Designing a nanobody against a RimJ/RimL family acetyltransferase

The surface covered by the nanobody in these models was made of helices, neighbouring strands and the loops between them, and it displayed a mixture of aromatic and charged side chains. It belonged to a protein N-acetyltransferase of the RimJ/RimL family from Eubacteriales. Nothing was measured experimentally, and all structures and binding effects were computed predictions.

Target sequence: MITTIKGQKSTLTQMVEEDLKMMHTWACDPLITQYYHKCLSEEVKSLKKIICSHDKNIKAYTINTEDHVTIGKLTIEIADDNTANIDMLIGQKIYIGKGYGKDALRVAVKHCFEDLNLDSVKMVIKQGNVRAEYCCWACGMREDKYYIPEEENSDTFRMIIYKKDYTGY

Starting nanobody sequence: EVQLVESGGGLVQPGGSLRLSCAASGGTFSNYYMGWFRQAPGKEREFVAAIKLSDGSTAYADSVKGRFTISADNSKNTAYLQMNSLKPEDTAVYYCAKDNDENRLDWGQGTLVTVSS

This is the structural model for those sequences.
Amino acid sequence: MITTIKGQKSTLTQMVEEDLKMMHTWACDPLITQYYHKCLSEEVKSLKKIICSHDKNIKAYTINTEDHVTIGKLTIEIADDNTANIDMLIGQKIYIGKGYGKDALRVAVKHCFEDLNLDSVKMVIKQGNVRAEYCCWACGMREDKYYIPEEENSDTFRMIIYKKDYTGY
Amino acid sequence: EVQLVESGGGLVQPGGSLRLSCAASGGTFSNYYMGWFRQAPGKEREFVAAIKLSDGSTAYADSVKGRFTISADNSKNTAYLQMNSLKPEDTAVYYCAKDNDENRLDWGQGTLVTVSS
Repeated sequence: MITTIKGQKSTLTQMVEEDLKMMHTWACDPLITQYYHKCLSEEVKSLKKIICSHDKNIKAYTINTEDHVTIGKLTIEIADDNTANIDMLIGQKIYIGKGYGKDALRVAVKHCFEDLNLDSVKMVIKQGNVRAEYCCWACGMREDKYYIPEEENSDTFRMIIYKKDYTGY
Repeated sequence: EVQLVESGGGLVQPGGSLRLSCAASGGTFSNYYMGWFRQAPGKEREFVAAIKLSDGSTAYADSVKGRFTISADNSKNTAYLQMNSLKPEDTAVYYCAKDNDENRLDWGQGTLVTVSS
């Protein structure tokens, strides 16, 4: 079963093991990874285990164009406190800055609140990632003033939206 | 309690200009984001522009880039949206938004902008 969630210009498609080869390619390109707050190559290893184990707490998607080109990835990690943690990356340089990330995030946030009935959605962003910050702001997210990074001197901040502030898209 | 008061909306011809203001008063402030959203009849609310008050960085929706400019006067807790080269598709109710100390948004009442000949 392949789950898809359609947006205005992008589609989130349930990630399968075959998709990981492309993500490994993205992990080798510093122009793709320079503003990503995680180590993408280690994340790819973790996603293989998640896909094979059918972990219900982590939902992994590819981001696809209307022409079925795979251009990125988006993951939703659901915590015990009914919070979603979203990570997102556009892995194809020619699609960066073209509104696909904003649409993908909007669709994911909508899914979290309307289909998964979660209480809040969070996203950790590397300092200087202006495109990701804009995408979050456009979705009604704002800086989480209570964010404490797991590592001291982290160059990250966190964006948040609560369900009661979600007005629909 | 924070109050946001928008002003500057109105009727303008295509190609014209308007300047919206949003003054924030009351409550306790943290210096994060102010921005503008708009909602045309029958459409979903959409992002227009935002400014990060701590460093002045800005972001714009693609549909308004190059035509709209957001700015802020931190001493007056006021954000401005200069709207140039207005088009009929810019017709909407424009809402000011500001984040607050509870990680929530405060919204203004909205001001109507109509672009029509």

Residues were numbered sequentially along each chain, not by an antibody scheme, and all changes were made in the nanobody. Each variant was compared with the working design, meaning the best sequence up to that point. At first this was the starting nanobody, which had no reliable placement on the target.

Y33N in CDR1 was combined with D101Y, R104H and L105S in CDR3, and predicted affinity fell. The changes removed a ring from CDR1, added one to CDR3 and made position 105 small and polar. Neither sequence could be placed with confidence, so no contact could account for the loss.

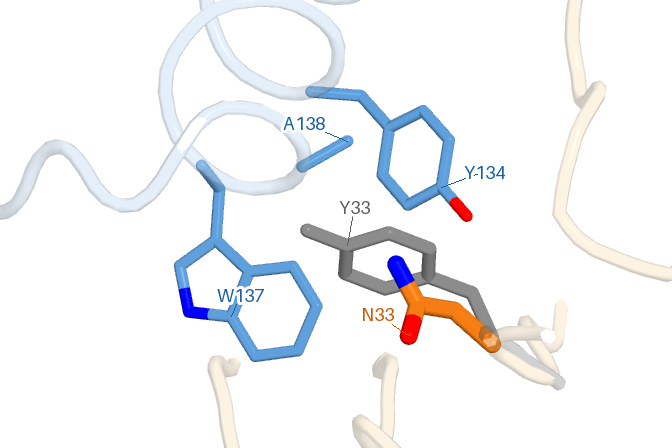
Y33N near target Tyr134, Trp137 and Ala138, with the old binder laid onto the new pose, the old side chain in gray, the new one in orange and target residues in blue. The close-ups each come from a single predicted structure, whose polar contacts are dashed; the description keeps to bonds found in a majority of the models.

A variant carrying Y32N, Y33N, D101M and L105F underperformed the starting design in silico. Adjacent CDR1 tyrosines became small amides, while CDR3 lost an acid and gained hydrophobic bulk. Its position on the target was uncertain, leaving the cause unknown.

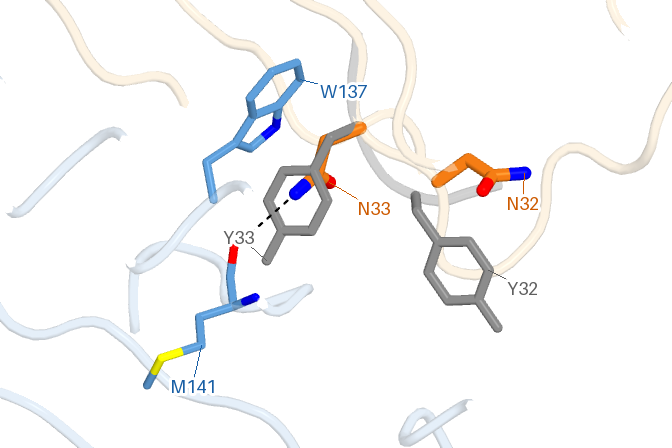
Y33N and Y32N near target Trp137 and Met141, with the old binder laid onto the new pose.

With Y32D, S54K, N103P and L105F, predicted affinity declined. This set added charges to CDR1 and CDR2 and put a backbone-restricting proline and an aromatic ring in CDR3. There was no dependable model in which to separate their effects, and the starting sequence remained the working design.

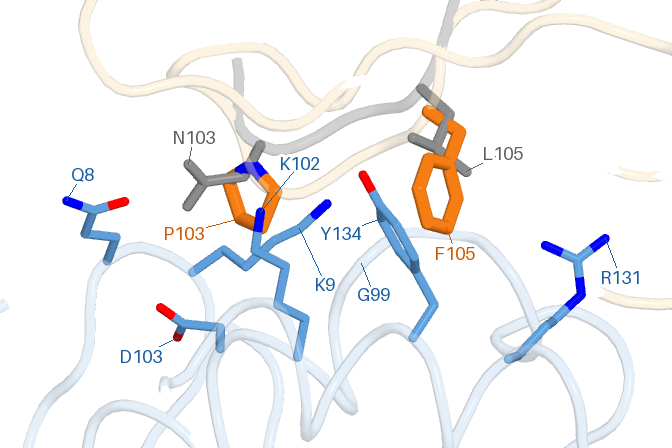
N103P and L105F with target residues including Gln8, Lys102, Arg131 and Tyr134, the old binder overlaid on the new pose.

The CDR3 changes E102A and L105R raised predicted affinity greatly. The nanobody now took up a defined position. Its Arg105 lay against target Trp137 and Gly140 and hydrogen-bonded to the backbone of target Trp137 and Met141. Arginine has a long stem that can pack and a tip that can donate hydrogen bonds to carbonyl oxygens, whereas the leucine side chain can only pack. Binder Ala102 made no lasting contact, so the arginine was the likelier source of the gain, although neither change was tested alone. Both were carried into the new working design.

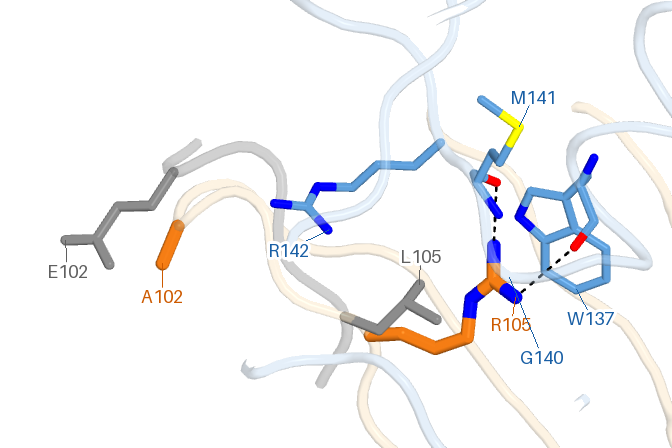
L105R and E102A beside target Trp137, Gly140, Met141 and Arg142.

G35Y, A59H, D99E and D101E, spread over all three CDRs, lowered predicted affinity sharply. In the working design, binder Asp99 had hydrogen-bonded to target Trp137 and rested against it and Arg142. Binder Ala59 had packed against target Tyr134, while binder Gly35 and Asp101 had only grazed target Trp137 and Lys145, respectively. The variant had no trustworthy placement. Every replacement was larger than the original, so crowding around the target's rings was a plausible cause. Even aspartate to glutamate, which keeps the charge, can move an acid out of hydrogen-bonding position.

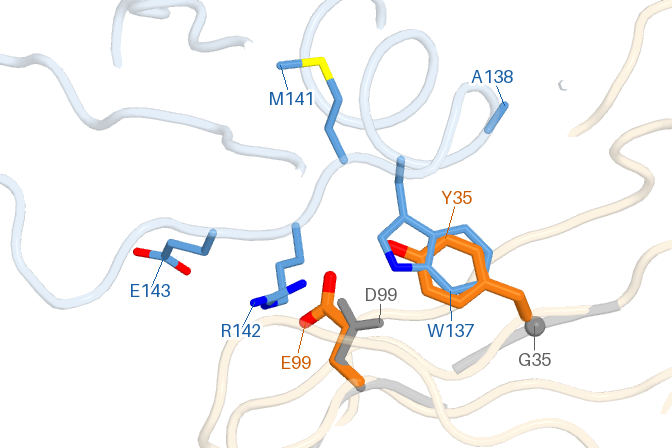
D99E and G35Y laid onto the earlier design's pose, near target Trp137, Ala138 and Arg142.

The variant with D101I and N103T in CDR3 underperformed by a wide margin in silico. Binder Asp101 had been at the edge of contact with target Lys145, and binder Asn103 had shared a backbone hydrogen bond with target Arg142. Afterwards the complex could not be modelled reliably. Both new side chains branch close to the backbone, which may have disturbed the shape of this version of the loop.

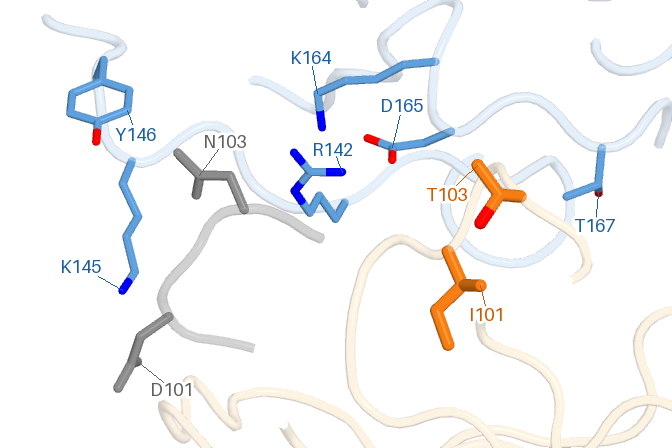
N103T and D101I laid onto the earlier design's pose, near target Arg142, Lys145, Lys164 and Asp165.

Y33M in CDR1 and R104N in CDR3 brought a steep fall in predicted affinity. Binder Tyr33 had hydrogen-bonded to target Glu133 and nestled among Glu133, Tyr134, Trp137 and Met159, whereas binder Arg104 had only brushed target Arg142, Lys164 and Asp165. Methionine offers neither a flat ring nor a hydroxyl, which could explain why the pose became uncertain, but the loss of the arginine could not be excluded.

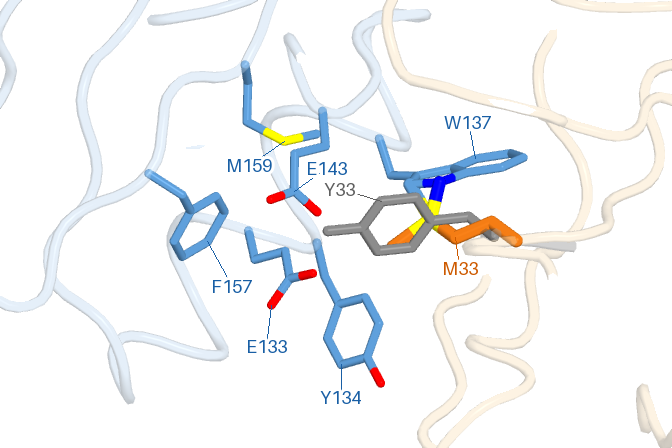
Y33M among target Glu133, Tyr134, Trp137 and Met159.

When S57F in CDR2 was paired with N103D in CDR3, predicted affinity dropped heavily. Binder Ser57 had made backbone and side-chain hydrogen bonds with target Tyr134, and phenylalanine replaced its small hydroxyl group with a bulky ring. Aspartate kept roughly the shape of binder Asn103, the partner of target Arg142, but gave up the amide donor and added a charge. Either change might have cost the variant its defined placement.

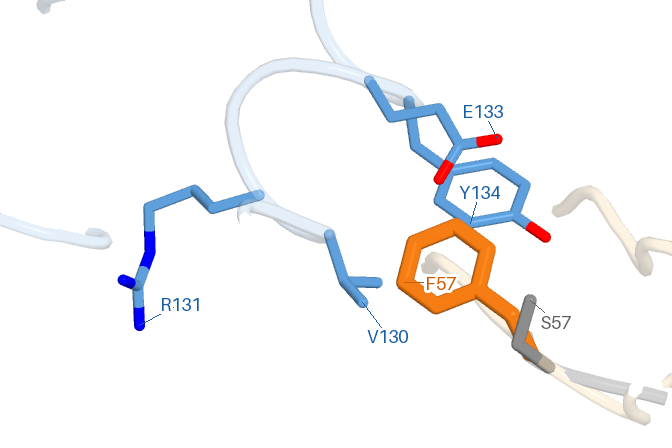
S57F laid onto the earlier design's pose, beside target Val130, Arg131, Glu133 and Tyr134.

N103T on its own strongly underperformed the working design in silico. The backbone hydrogen bond with target Arg142 could no longer be assessed, because no convincing pose emerged. Threonine was therefore enough to cause a large loss in this sequence background, perhaps because a side chain influences the backbone geometry that such a bond requires.

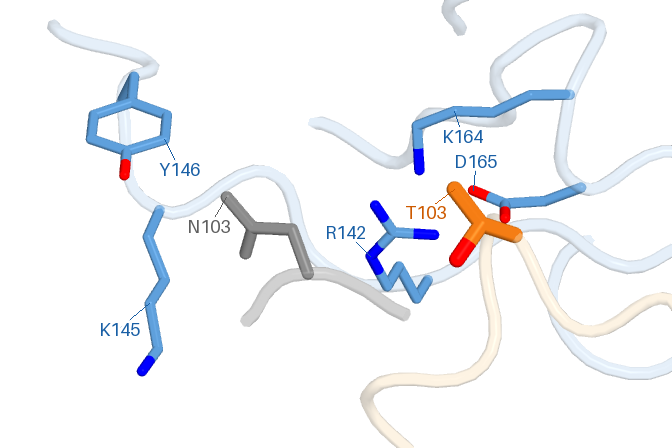
N103T laid onto the earlier design's pose, with target Arg142, Lys145, Lys164 and Asp165.

Y32W, A50F, I51Y and A97Y together sent predicted affinity far down. Binder Ala50 in CDR2 had fitted against target Tyr134 and Trp137. Binder Tyr32, Ile51 and Ala97 had made glancing contact with target Lys145, Tyr134 and Trp137, respectively. With larger aromatic residues at all these positions, the nanobody had no clear position. The target's own rings probably left too little room for more.

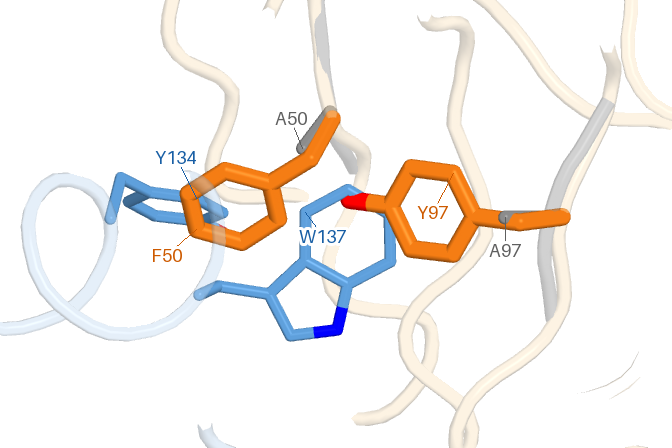
A50F and A97Y laid onto the earlier design's pose, next to target Tyr134 and Trp137.

The single change A50I lowered predicted affinity. Binder Ile50 still packed against target Tyr134 and Trp137, as alanine had, but the backbone hydrogen bond between binder Lys52 and target Tyr134 disappeared. The extra bulk apparently displaced CDR2 enough to break a neighbour's bond, so keeping the local contacts was not sufficient. Alanine was retained.

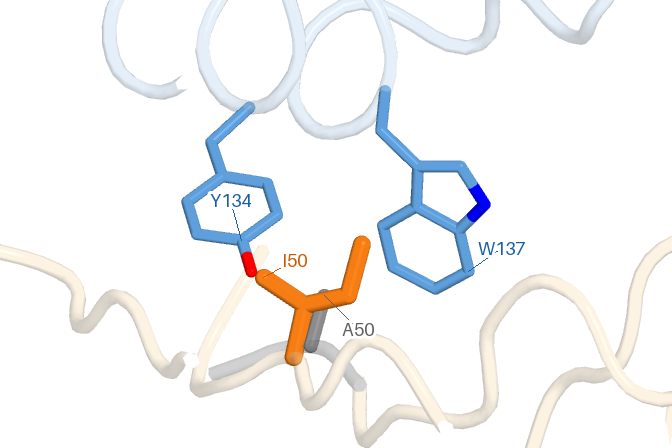
A50I against target Tyr134 and Trp137.

R104L, also tested alone, underperformed severely in silico. Binder Arg104 had only skimmed target Arg142, Lys164 and Asp165, yet with leucine the nanobody could not be positioned reliably. The contacts did not explain so large an effect. Arginine may have supported the shape of CDR3, a role that the earlier asparagine might also have failed to fill.

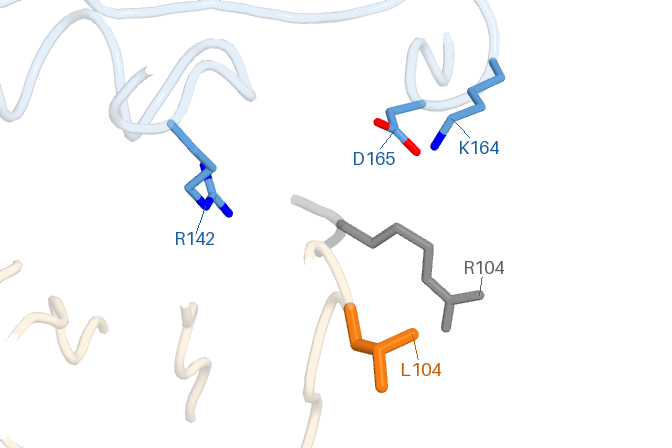
R104L near target Arg142, Lys164 and Asp165.

With Y32D in CDR1, predicted affinity rose. Binder Tyr32 had scarcely reached target Lys145, whereas Asp32 formed a salt bridge with it. The new acid also lay near the like charge of target Glu143, but the attraction seemed to outweigh that repulsion. The same change had appeared in an early losing variant, where its own effect could not be seen. Y32D joined E102A and L105R in the working design.

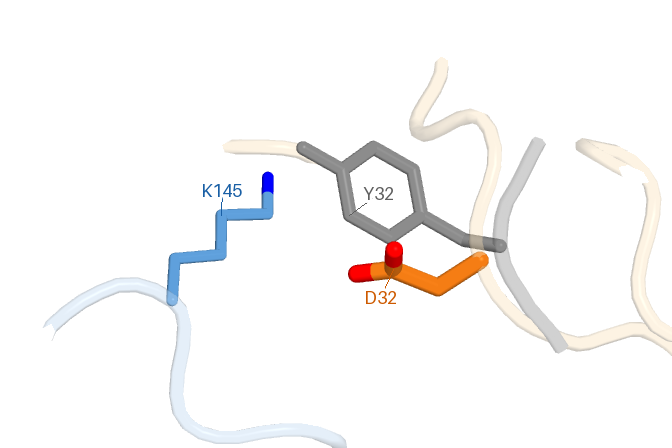
Y32D beside target Lys145.

The combination of Y33L, K52D, S57T and D99S caused a large fall in predicted affinity. Binder Tyr33 had hydrogen-bonded to target Glu133 and packed against Tyr134 and Trp137, and binder Lys52 had formed a salt bridge with the same glutamate. Binder Ser57 and Asp99 had hydrogen-bonded to target Tyr134 and Trp137, respectively. No credible pose remained. Reversing the charge opposite target Glu133 was probably unfavorable, but too many interactions were altered to blame any one.

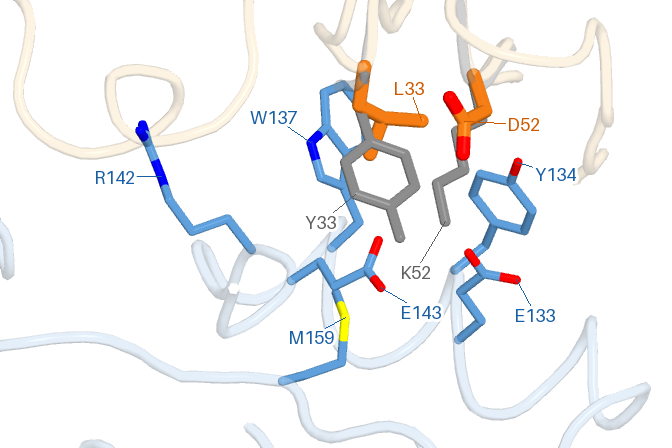
Y33L and K52D laid onto the earlier design's pose, near target Glu133, Tyr134, Trp137 and Glu143.

A variant with S57N and R105G fell far short of the working design in silico. Glycine removed the entire side chain that had packed against target Trp137 and Gly140 and bonded to the nearby backbone. Asparagine changed the size and geometry of binder residue 57, a hydrogen-bond partner of target Tyr134. The loss of a defined pose was consistent with an anchoring role for binder Arg105, without isolating it.

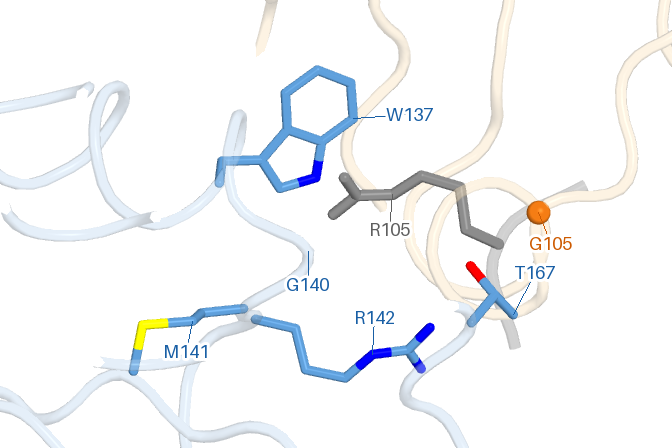
R105G laid onto the earlier design's pose, with target Trp137, Gly140 and Met141.

I51L and S54K in CDR2, together with A102E and N103T in CDR3, outperformed the working design in silico. Binder Leu51 touched target Tyr134 as lightly as isoleucine had, and position 54 still had no persistent contact. Binder Glu102, a return to the starting residue, gained a backbone hydrogen bond with target Arg142 that alanine had lacked. Binder Thr103 kept its backbone bond with Arg142 and lost asparagine's additional bond to it, but now packed against target Tyr162 and hydrogen-bonded to Lys164 and Asp165. Elsewhere, binder Asp32 gained a salt bridge with target Arg142, and binder Arg45 in the framework met target Tyr169.

N103T alone had been very costly, so its effect evidently depended on context. Binder Glu102 or the previously acquired Asp32 may have let the loop sit so that threonine could use both its hydroxyl and its methyl group. No single change could be credited, and all four were carried forward.

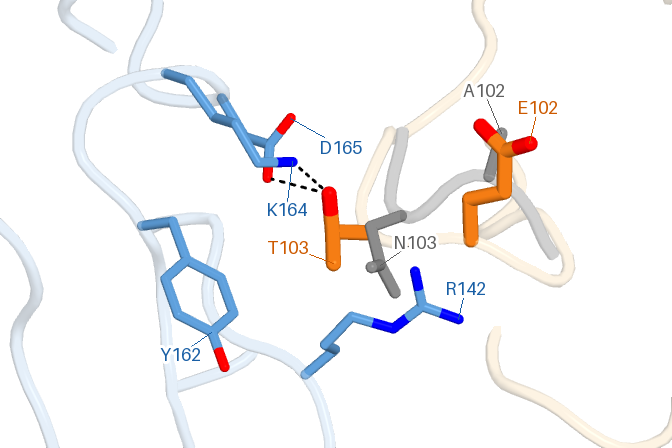
N103T and A102E with target Arg142, Tyr162, Lys164 and Asp165.

After the CDR2 changes K52R and A59S, predicted affinity fell sharply. Binder Lys52 had formed salt bridges with target Glu133 and Glu143 and a backbone hydrogen bond with Tyr134, against which binder Ala59 had rested. Both replacements were chemically conservative, yet the placement became unreliable. Arginine's broader tip may have fitted poorly between the acids, or serine's hydroxyl may have been ill suited to the ring.

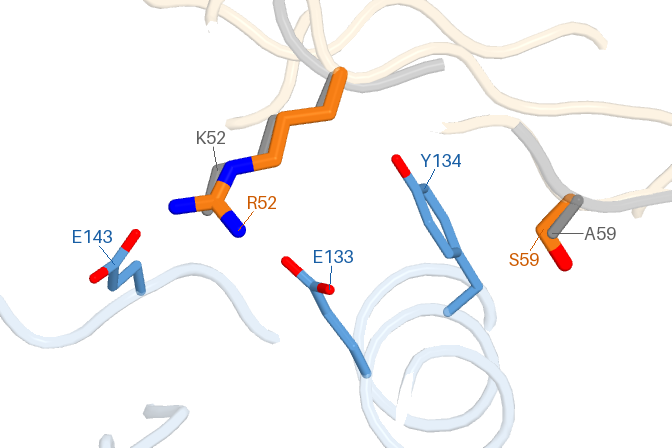
K52R and A59S laid onto the earlier design's pose, near target Glu133, Tyr134 and Glu143.

The best design overall differed from the start by Y32D, I51L, S54K, N103T and L105R. It far outperformed the starting nanobody in silico, and its interface was predicted with moderate confidence.

Final nanobody sequence: EVQLVESGGGLVQPGGSLRLSCAASGGTFSNDYMGWFRQAPGKEREFVAALKLKDGSTAYADSVKGRFTISADNSKNTAYLQMNSLKPEDTAVYYCAKDNDETRRDWGQGTLVTVSS

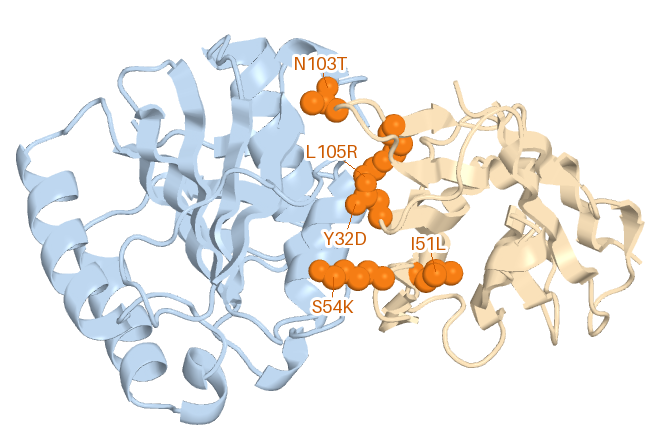
The whole final complex, with the target in pale blue, the binder in pale orange and side chains that differ from the start as orange spheres.

The predictions favored a binder that fitted closely around target Tyr134 and Trp137. On the nanobody, this meant tyrosine at 33 for packing and a hydrogen bond, small alanines at 50 and 59, and short hydrogen-bonding side chains in Ser57 and Asp99. Its framework residues Phe37 and Phe47 covered target Trp137 and Ala138, and its Glu44 bonded to target Gln8, although these positions were never varied.

Around that centre, the models favored binder Arg105 reaching the target backbone, binder Lys52 between target Glu133 and Glu143, and an acid at binder position 32 near target Arg142 and Lys145. Binder Asn100, Glu102 and Thr103 held target Arg142 through backbone hydrogen bonds, with threonine acceptable only alongside the other late changes. The clearest things to avoid were added bulk at binder position 50 and leucine in place of Arg104. Combinations that enlarged residues facing the target's rings, or replaced binder Tyr33, Lys52, Ser57, Asp99 or Arg105, were also predicted to bind less well.